# Minibinder substitutions against an integron gene cassette protein

The target is a bacterial integron gene cassette protein.

Target sequence: MILITRSFSKELTSFDSNTRFELITLISKHDRWLSKNFILLKEDGSLLIYKGYLNGKRVRVVVAKTRKGTYVPLEIFKKESRGGYNIRDDYYSPWPIERMEREIAGDLYETWEVES

Starting binder: QPTIDDVNVNGRLYPLSPLPTDDPNEVLQRLDIDADEAPDKDVKAGIVKALREAFGDNKMIVIRTIKEAEGRIRYIITVRL

All structures and outcomes here are computed predictions, and none has been confirmed by experiment.

## The helix beside the target's E113

The first candidate carried K44R. In the binder's first helix, K44 lay against the target's E113 and formed a salt bridge with it. The candidate was a poorer predicted binder than the starting design. R44 kept those contacts and added a salt bridge to the target's E115, which the binder's I61 now also touched, while the binder's D40 was no longer near the like charge of E113. These changes look favorable and do not explain the loss.

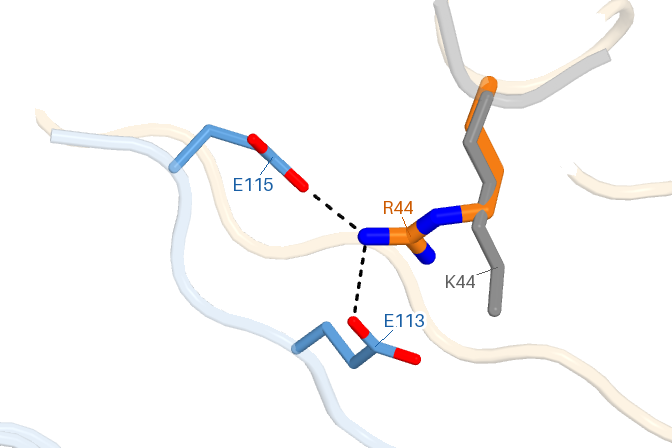
K44R beside the target's E113 and E115, with the old side chain in gray, the new one in orange and target residues in blue. Here and below, any dashes link polar atoms that lie close in one sampled model; the text follows the consensus of the predictions, so the two can differ.

K44Q replaced the same lysine, the partner of the target's E113, with a neutral amide. Predicted binding was essentially unchanged, and the lysine stayed. Q44 still rested against E113 without the salt bridge, and the binder's D40 was again clear of that glutamate. The salt bridge may have been worth little, or relief of the repulsion may have offset its loss.

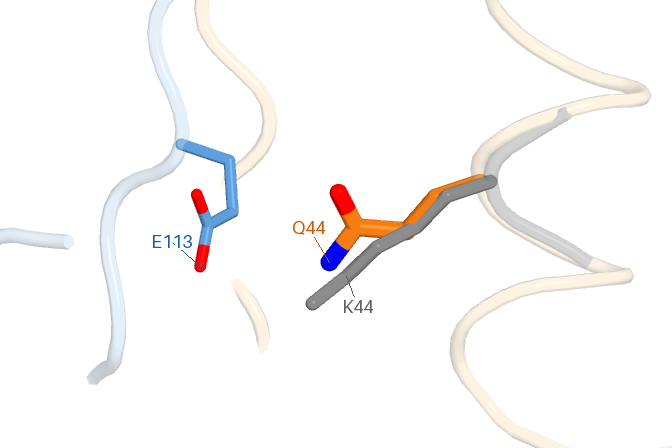
K44Q with the target's E113.

## The pairing strand and its surroundings

V62L lengthened a side chain on the binder's fourth strand, which paired with the target's C-terminal strand. The valine had touched the target's W112. This candidate was a better predicted binder and became the best design so far. L62 kept the tryptophan contact and also reached the target's I24, so the extra carbon probably filled a hydrophobic space more completely.

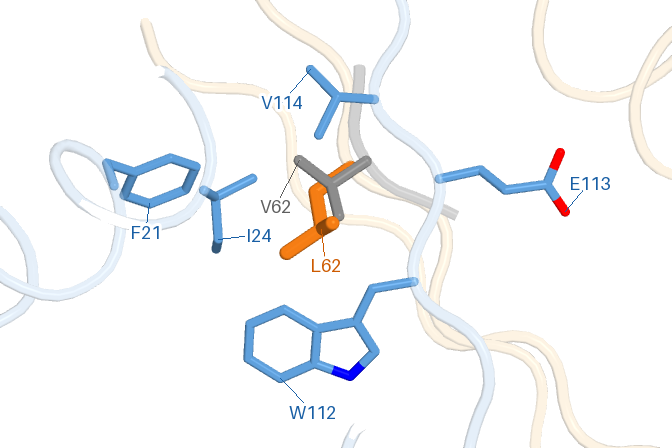
V62L among the target's F21, I24, W112 and V114.

Next door, I63L changed a binder residue whose contact was a backbone hydrogen bond to the target's E113. The result was neither a better nor a poorer predicted binder, and isoleucine was retained. L63 made the same bond. Neighboring side chains on a strand point to opposite faces, so this one probably faced away from the surface that L62 occupied.

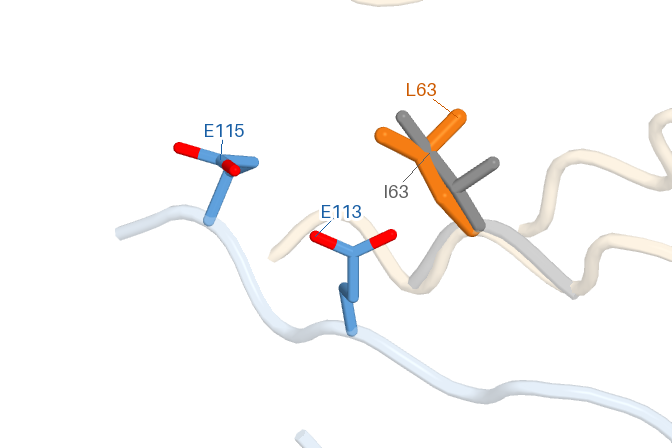
I63L with the target's E113 and E115.

R64L removed an arginine on the same binder strand that formed a salt bridge with the target's E110 and lay against its W112. A much poorer predicted binder resulted, and it was set aside. The variant could not be placed reliably on the target. Leucine offers hydrophobic surface but no charge, which suggests that covering the tryptophan was only part of the arginine's role.

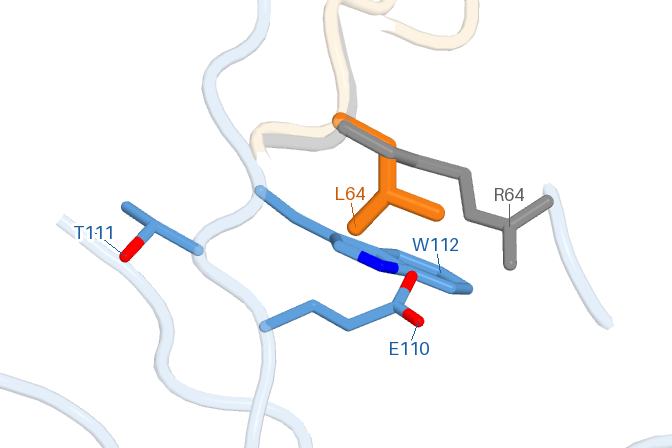
R64L laid onto the earlier design's pose, with the target's E110, T111 and W112.

L62E put a carboxylate where the binder's leucine met the target's I24 and W112. Against the best design so far, this was a far poorer predicted binder. No dependable binding mode emerged. Burying a charge among nonpolar side chains costs it its surrounding water, a likely reason why glutamate fared badly where valine and leucine had fitted.

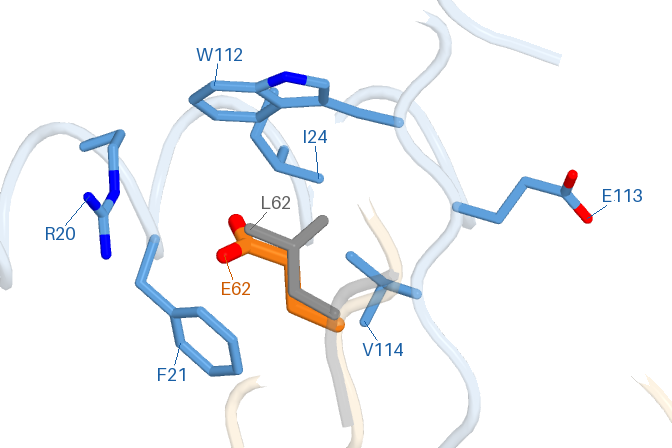
L62E near the target's R20, F21, I24, W112 and V114.

With R64T, a short polar side chain replaced the arginine that spanned the target's E110 and W112. The candidate was a much poorer predicted binder, so arginine remained. T64 touched both target residues and even formed a hydrogen bond to W112, but the salt bridge was gone. Contact with the same neighbors apparently could not substitute for the arginine's charge and reach.

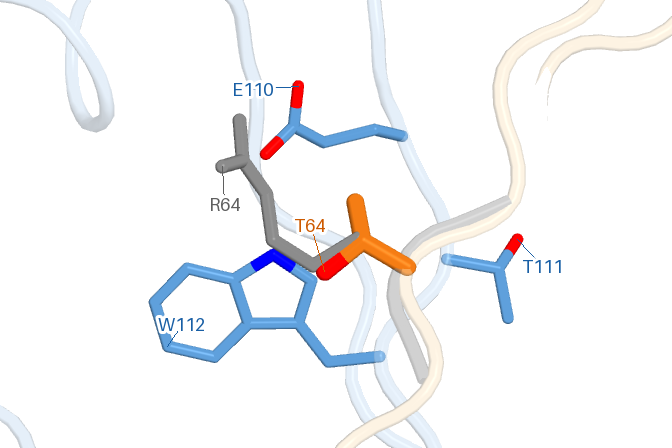
R64T with the target's E110, T111 and W112.

I63V shortened the binder residue whose backbone bonded to the target's E113. It made no appreciable difference to predicted binding and was not adopted. V63 preserved the hydrogen bond, as leucine had, consistent with a position where the exact aliphatic shape mattered little.

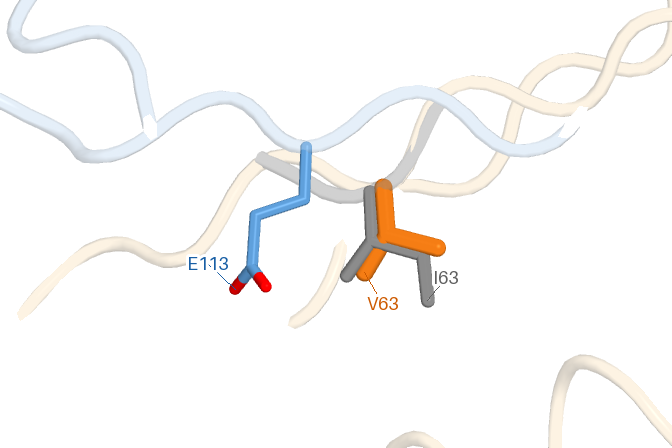
I63V beside the target's E113.

In a binder loop, D23S replaced an aspartate that was hydrogen-bonded to the target's S17. This candidate was about as good a predicted binder as the best design so far, which kept D23. The serine only grazed S17. The lost bond probably contributed little, as is common for polar contacts that compete with water.

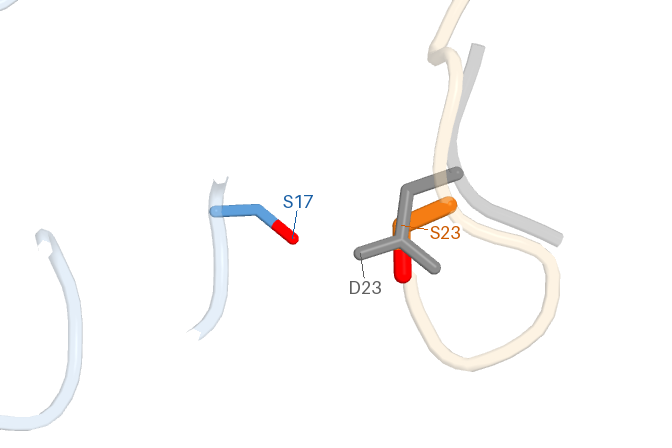
D23S with the target's S17.

R52K altered the binder's first helix, where the arginine at this stage formed a hydrogen bond to the backbone of the target's terminal S116. Predicted binding held level, and the substitution was not carried forward. K52 instead made a salt bridge with the target's E115. One polar contact seems to have been traded for another of similar value.

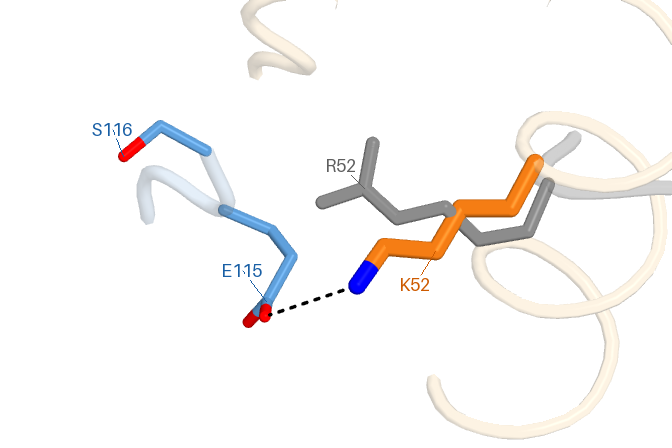
R52K with the target's E115 and S116.

R64D reversed the charge of the binder residue that paired with the target's E110 and rested on W112. It gave a far poorer predicted binder and was dropped. The prediction did not settle on a trustworthy complex. Aspartate would be expected to repel E110, although the neutral replacements suggested that losing the arginine was damaging enough by itself.

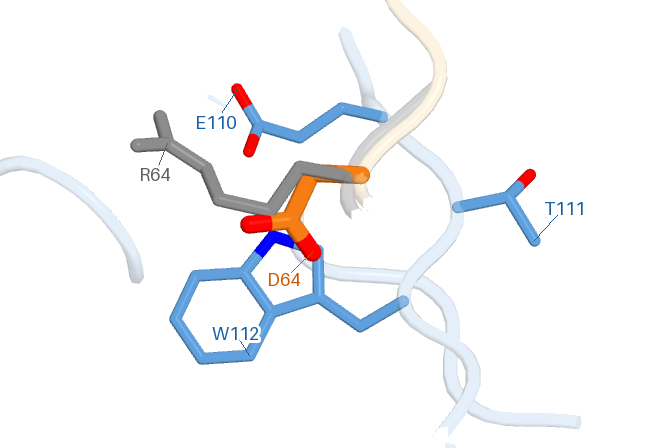
R64D laid onto the earlier design's pose, beside the target's E110, T111 and W112.

## The sheet around the target's F21

E26D shortened an acidic side chain on the binder's third strand, where the glutamate had leaned against the target's F21. The candidate was a better predicted binder, and D26 joined L62 in the best design so far. The aspartate formed a hydrogen bond with the target's S17, and the binder's L62 now touched F21. Moving a carboxylate off the aromatic ring may have allowed a better nonpolar fit, though that effect could not be separated from the new bond.

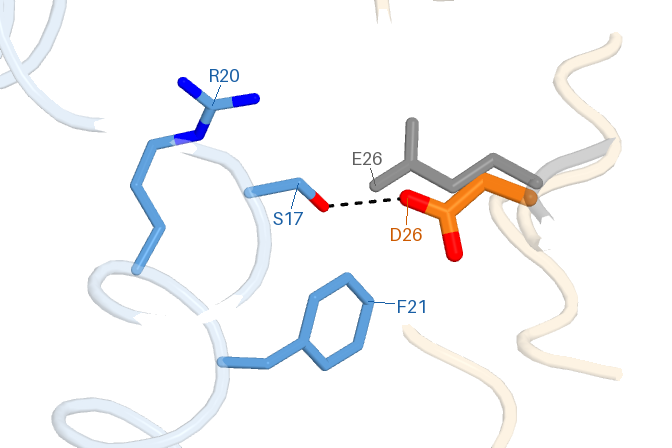
E26D with the target's S17, R20 and F21.

I61Y placed an aromatic ring on the binder's fourth strand, at a residue whose backbone was hydrogen-bonded to the target's E115. The two designs were comparable predicted binders, so I61 stayed. Y61 kept the bond and added side-chain contact with E115. A ring against a flexible, probably exposed glutamate apparently offered little.

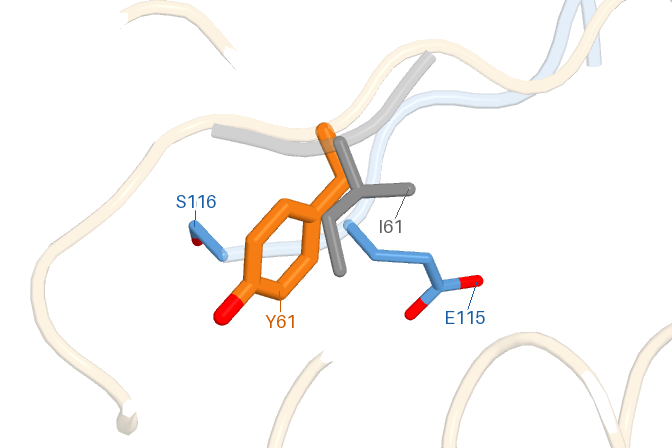
I61Y with the target's E115 and S116.

L28M changed a residue on the binder's third strand that had no consistent contact with the target. Predicted binding stayed much the same, and leucine was kept. Methionine made no lasting contact either, so the position seemed to lie outside the interface.

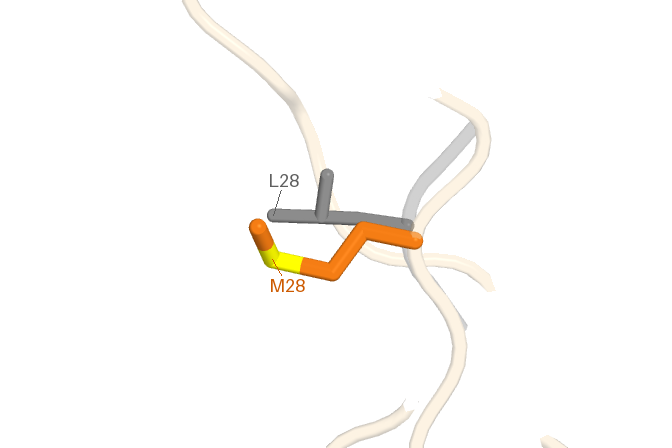
L28M, with no target residue close enough to be drawn.

On the binder's fifth strand, R80Y replaced an arginine that lay against the target's F21 and formed hydrogen bonds with its S17 and N18. This produced a better predicted binder, which became the best design so far. Y80 kept the F21 contact and gave up the hydrogen bonds, while the binder's L62 no longer touched F21. A rigid aromatic ring probably suited the phenylalanine well enough to outweigh those losses.

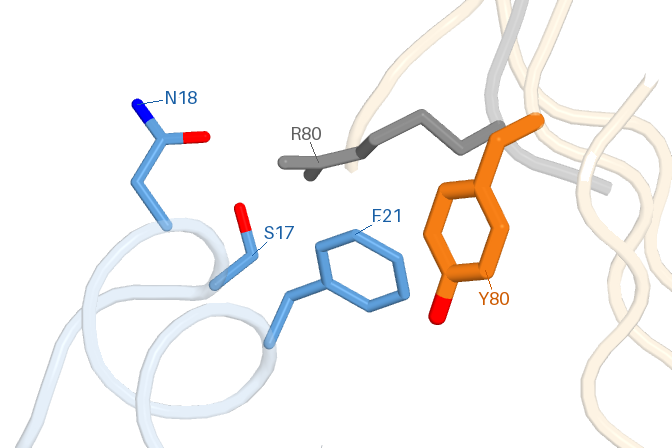
R80Y with the target's S17, N18 and F21.

## The pairing strand opposite the target's E110 to E115

R64W set a large aromatic side chain in place of the binder's arginine, which still engaged the target's E110 and W112. Unlike the ring at position 80, it yielded a much poorer predicted binder and was discarded. Its position on the target was uncertain. Tryptophan could in principle stack with W112, but it brings no positive charge to meet E110.

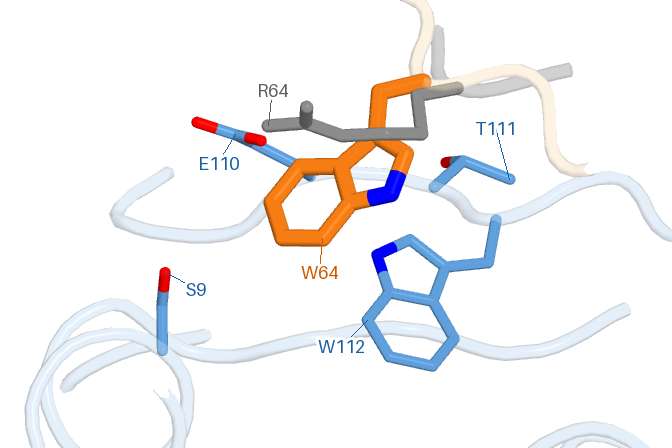
R64W near the target's S9, E110, T111 and W112.

R64Y offered the target's E110 and W112 a ring and a hydroxyl in exchange for the same arginine. It too was a far poorer predicted binder, leaving the best design so far unchanged. Again no reliable complex was found. Every replacement tried here lacked a long, positively charged side chain, the most plausible common cause of the losses.

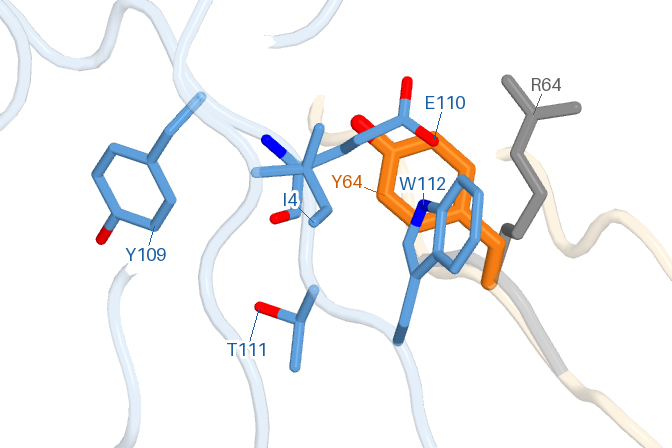
R64Y laid onto the earlier design's pose, with the target's I4, Y109, E110, T111 and W112.

I63H introduced a polar ring at the binder residue that made a backbone hydrogen bond to the target's E113. The candidate was a poorer predicted binder and was not kept. H63 preserved that bond, touched the target's E113 and E115, and hydrogen-bonded to E115, while the binder's M60 gained contact with the target's I24. However, the binder's K44 lost both its contact and its salt bridge with E113. Histidine may have crowded out the lysine, which the aliphatic replacements had not done. Since K44Q gave up the salt bridge at no apparent cost, that loss alone is an incomplete explanation.

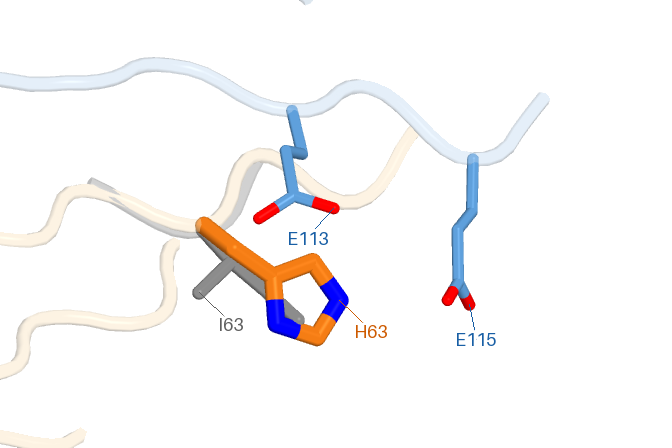
I63H with the target's E113 and E115.

## The interface as a whole

The best design overall combined V62L, E26D and R80Y. It was a far better predicted binder than the starting design, and its interface was modelled with confidence.

Final binder: QPTIDDVNVNGRLYPLSPLPTDDPNDVLQRLDIDADEAPDKDVKAGIVKALREAFGDNKMILIRTIKEAEGRIRYIITVYL

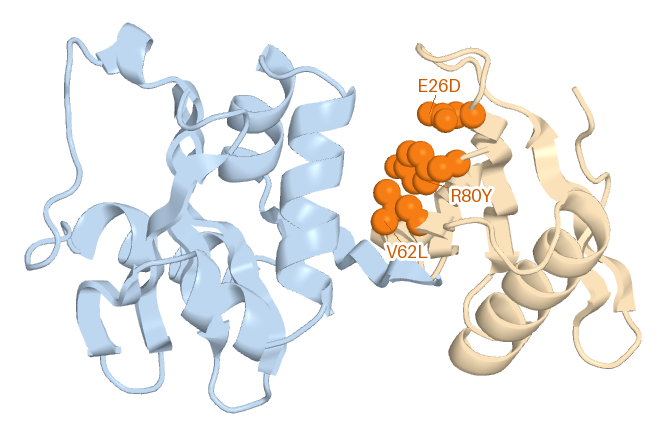
The final complex, with the target in pale blue, the binder in pale orange and the side chains that differ from the start as orange spheres.

The predictions favor a binder that extends the target's C-terminal strand, with the backbones of binder residues 61, 63 and 65 bonded to the target's E115, E113 and T111. On that strand, binder position 64 was the most demanding. Arginine paired with the target's E110 and lay against W112, and none of the aliphatic, polar, acidic or aromatic alternatives tried came close. The binder's I66 against E110, and its K44, V48 and R52 along the target's E113 to S116, also contributed contacts, though positions 48 and 66 were never varied.

The target's nonpolar surface around F21, I24, W112 and V114 favored hydrophobic partners: leucine at binder position 62, tyrosine at 80 and the unvaried M60. Aspartate was preferred to glutamate at binder position 26, although neither its bond to the target's S17 nor the contact of L62 with I24 persisted in the final model. Binder position 63 accepted isoleucine, leucine or valine, and positions 23, 28, 52 and 61 each tolerated the alternative tried.

The predictions argue against replacing the binder's R64, placing an acid at 62, or using histidine at 63 or arginine at 44. Extra polar contacts with the target's E115 brought no predicted gain, whereas the improvements all came at binder positions beside the target's F21 and W112.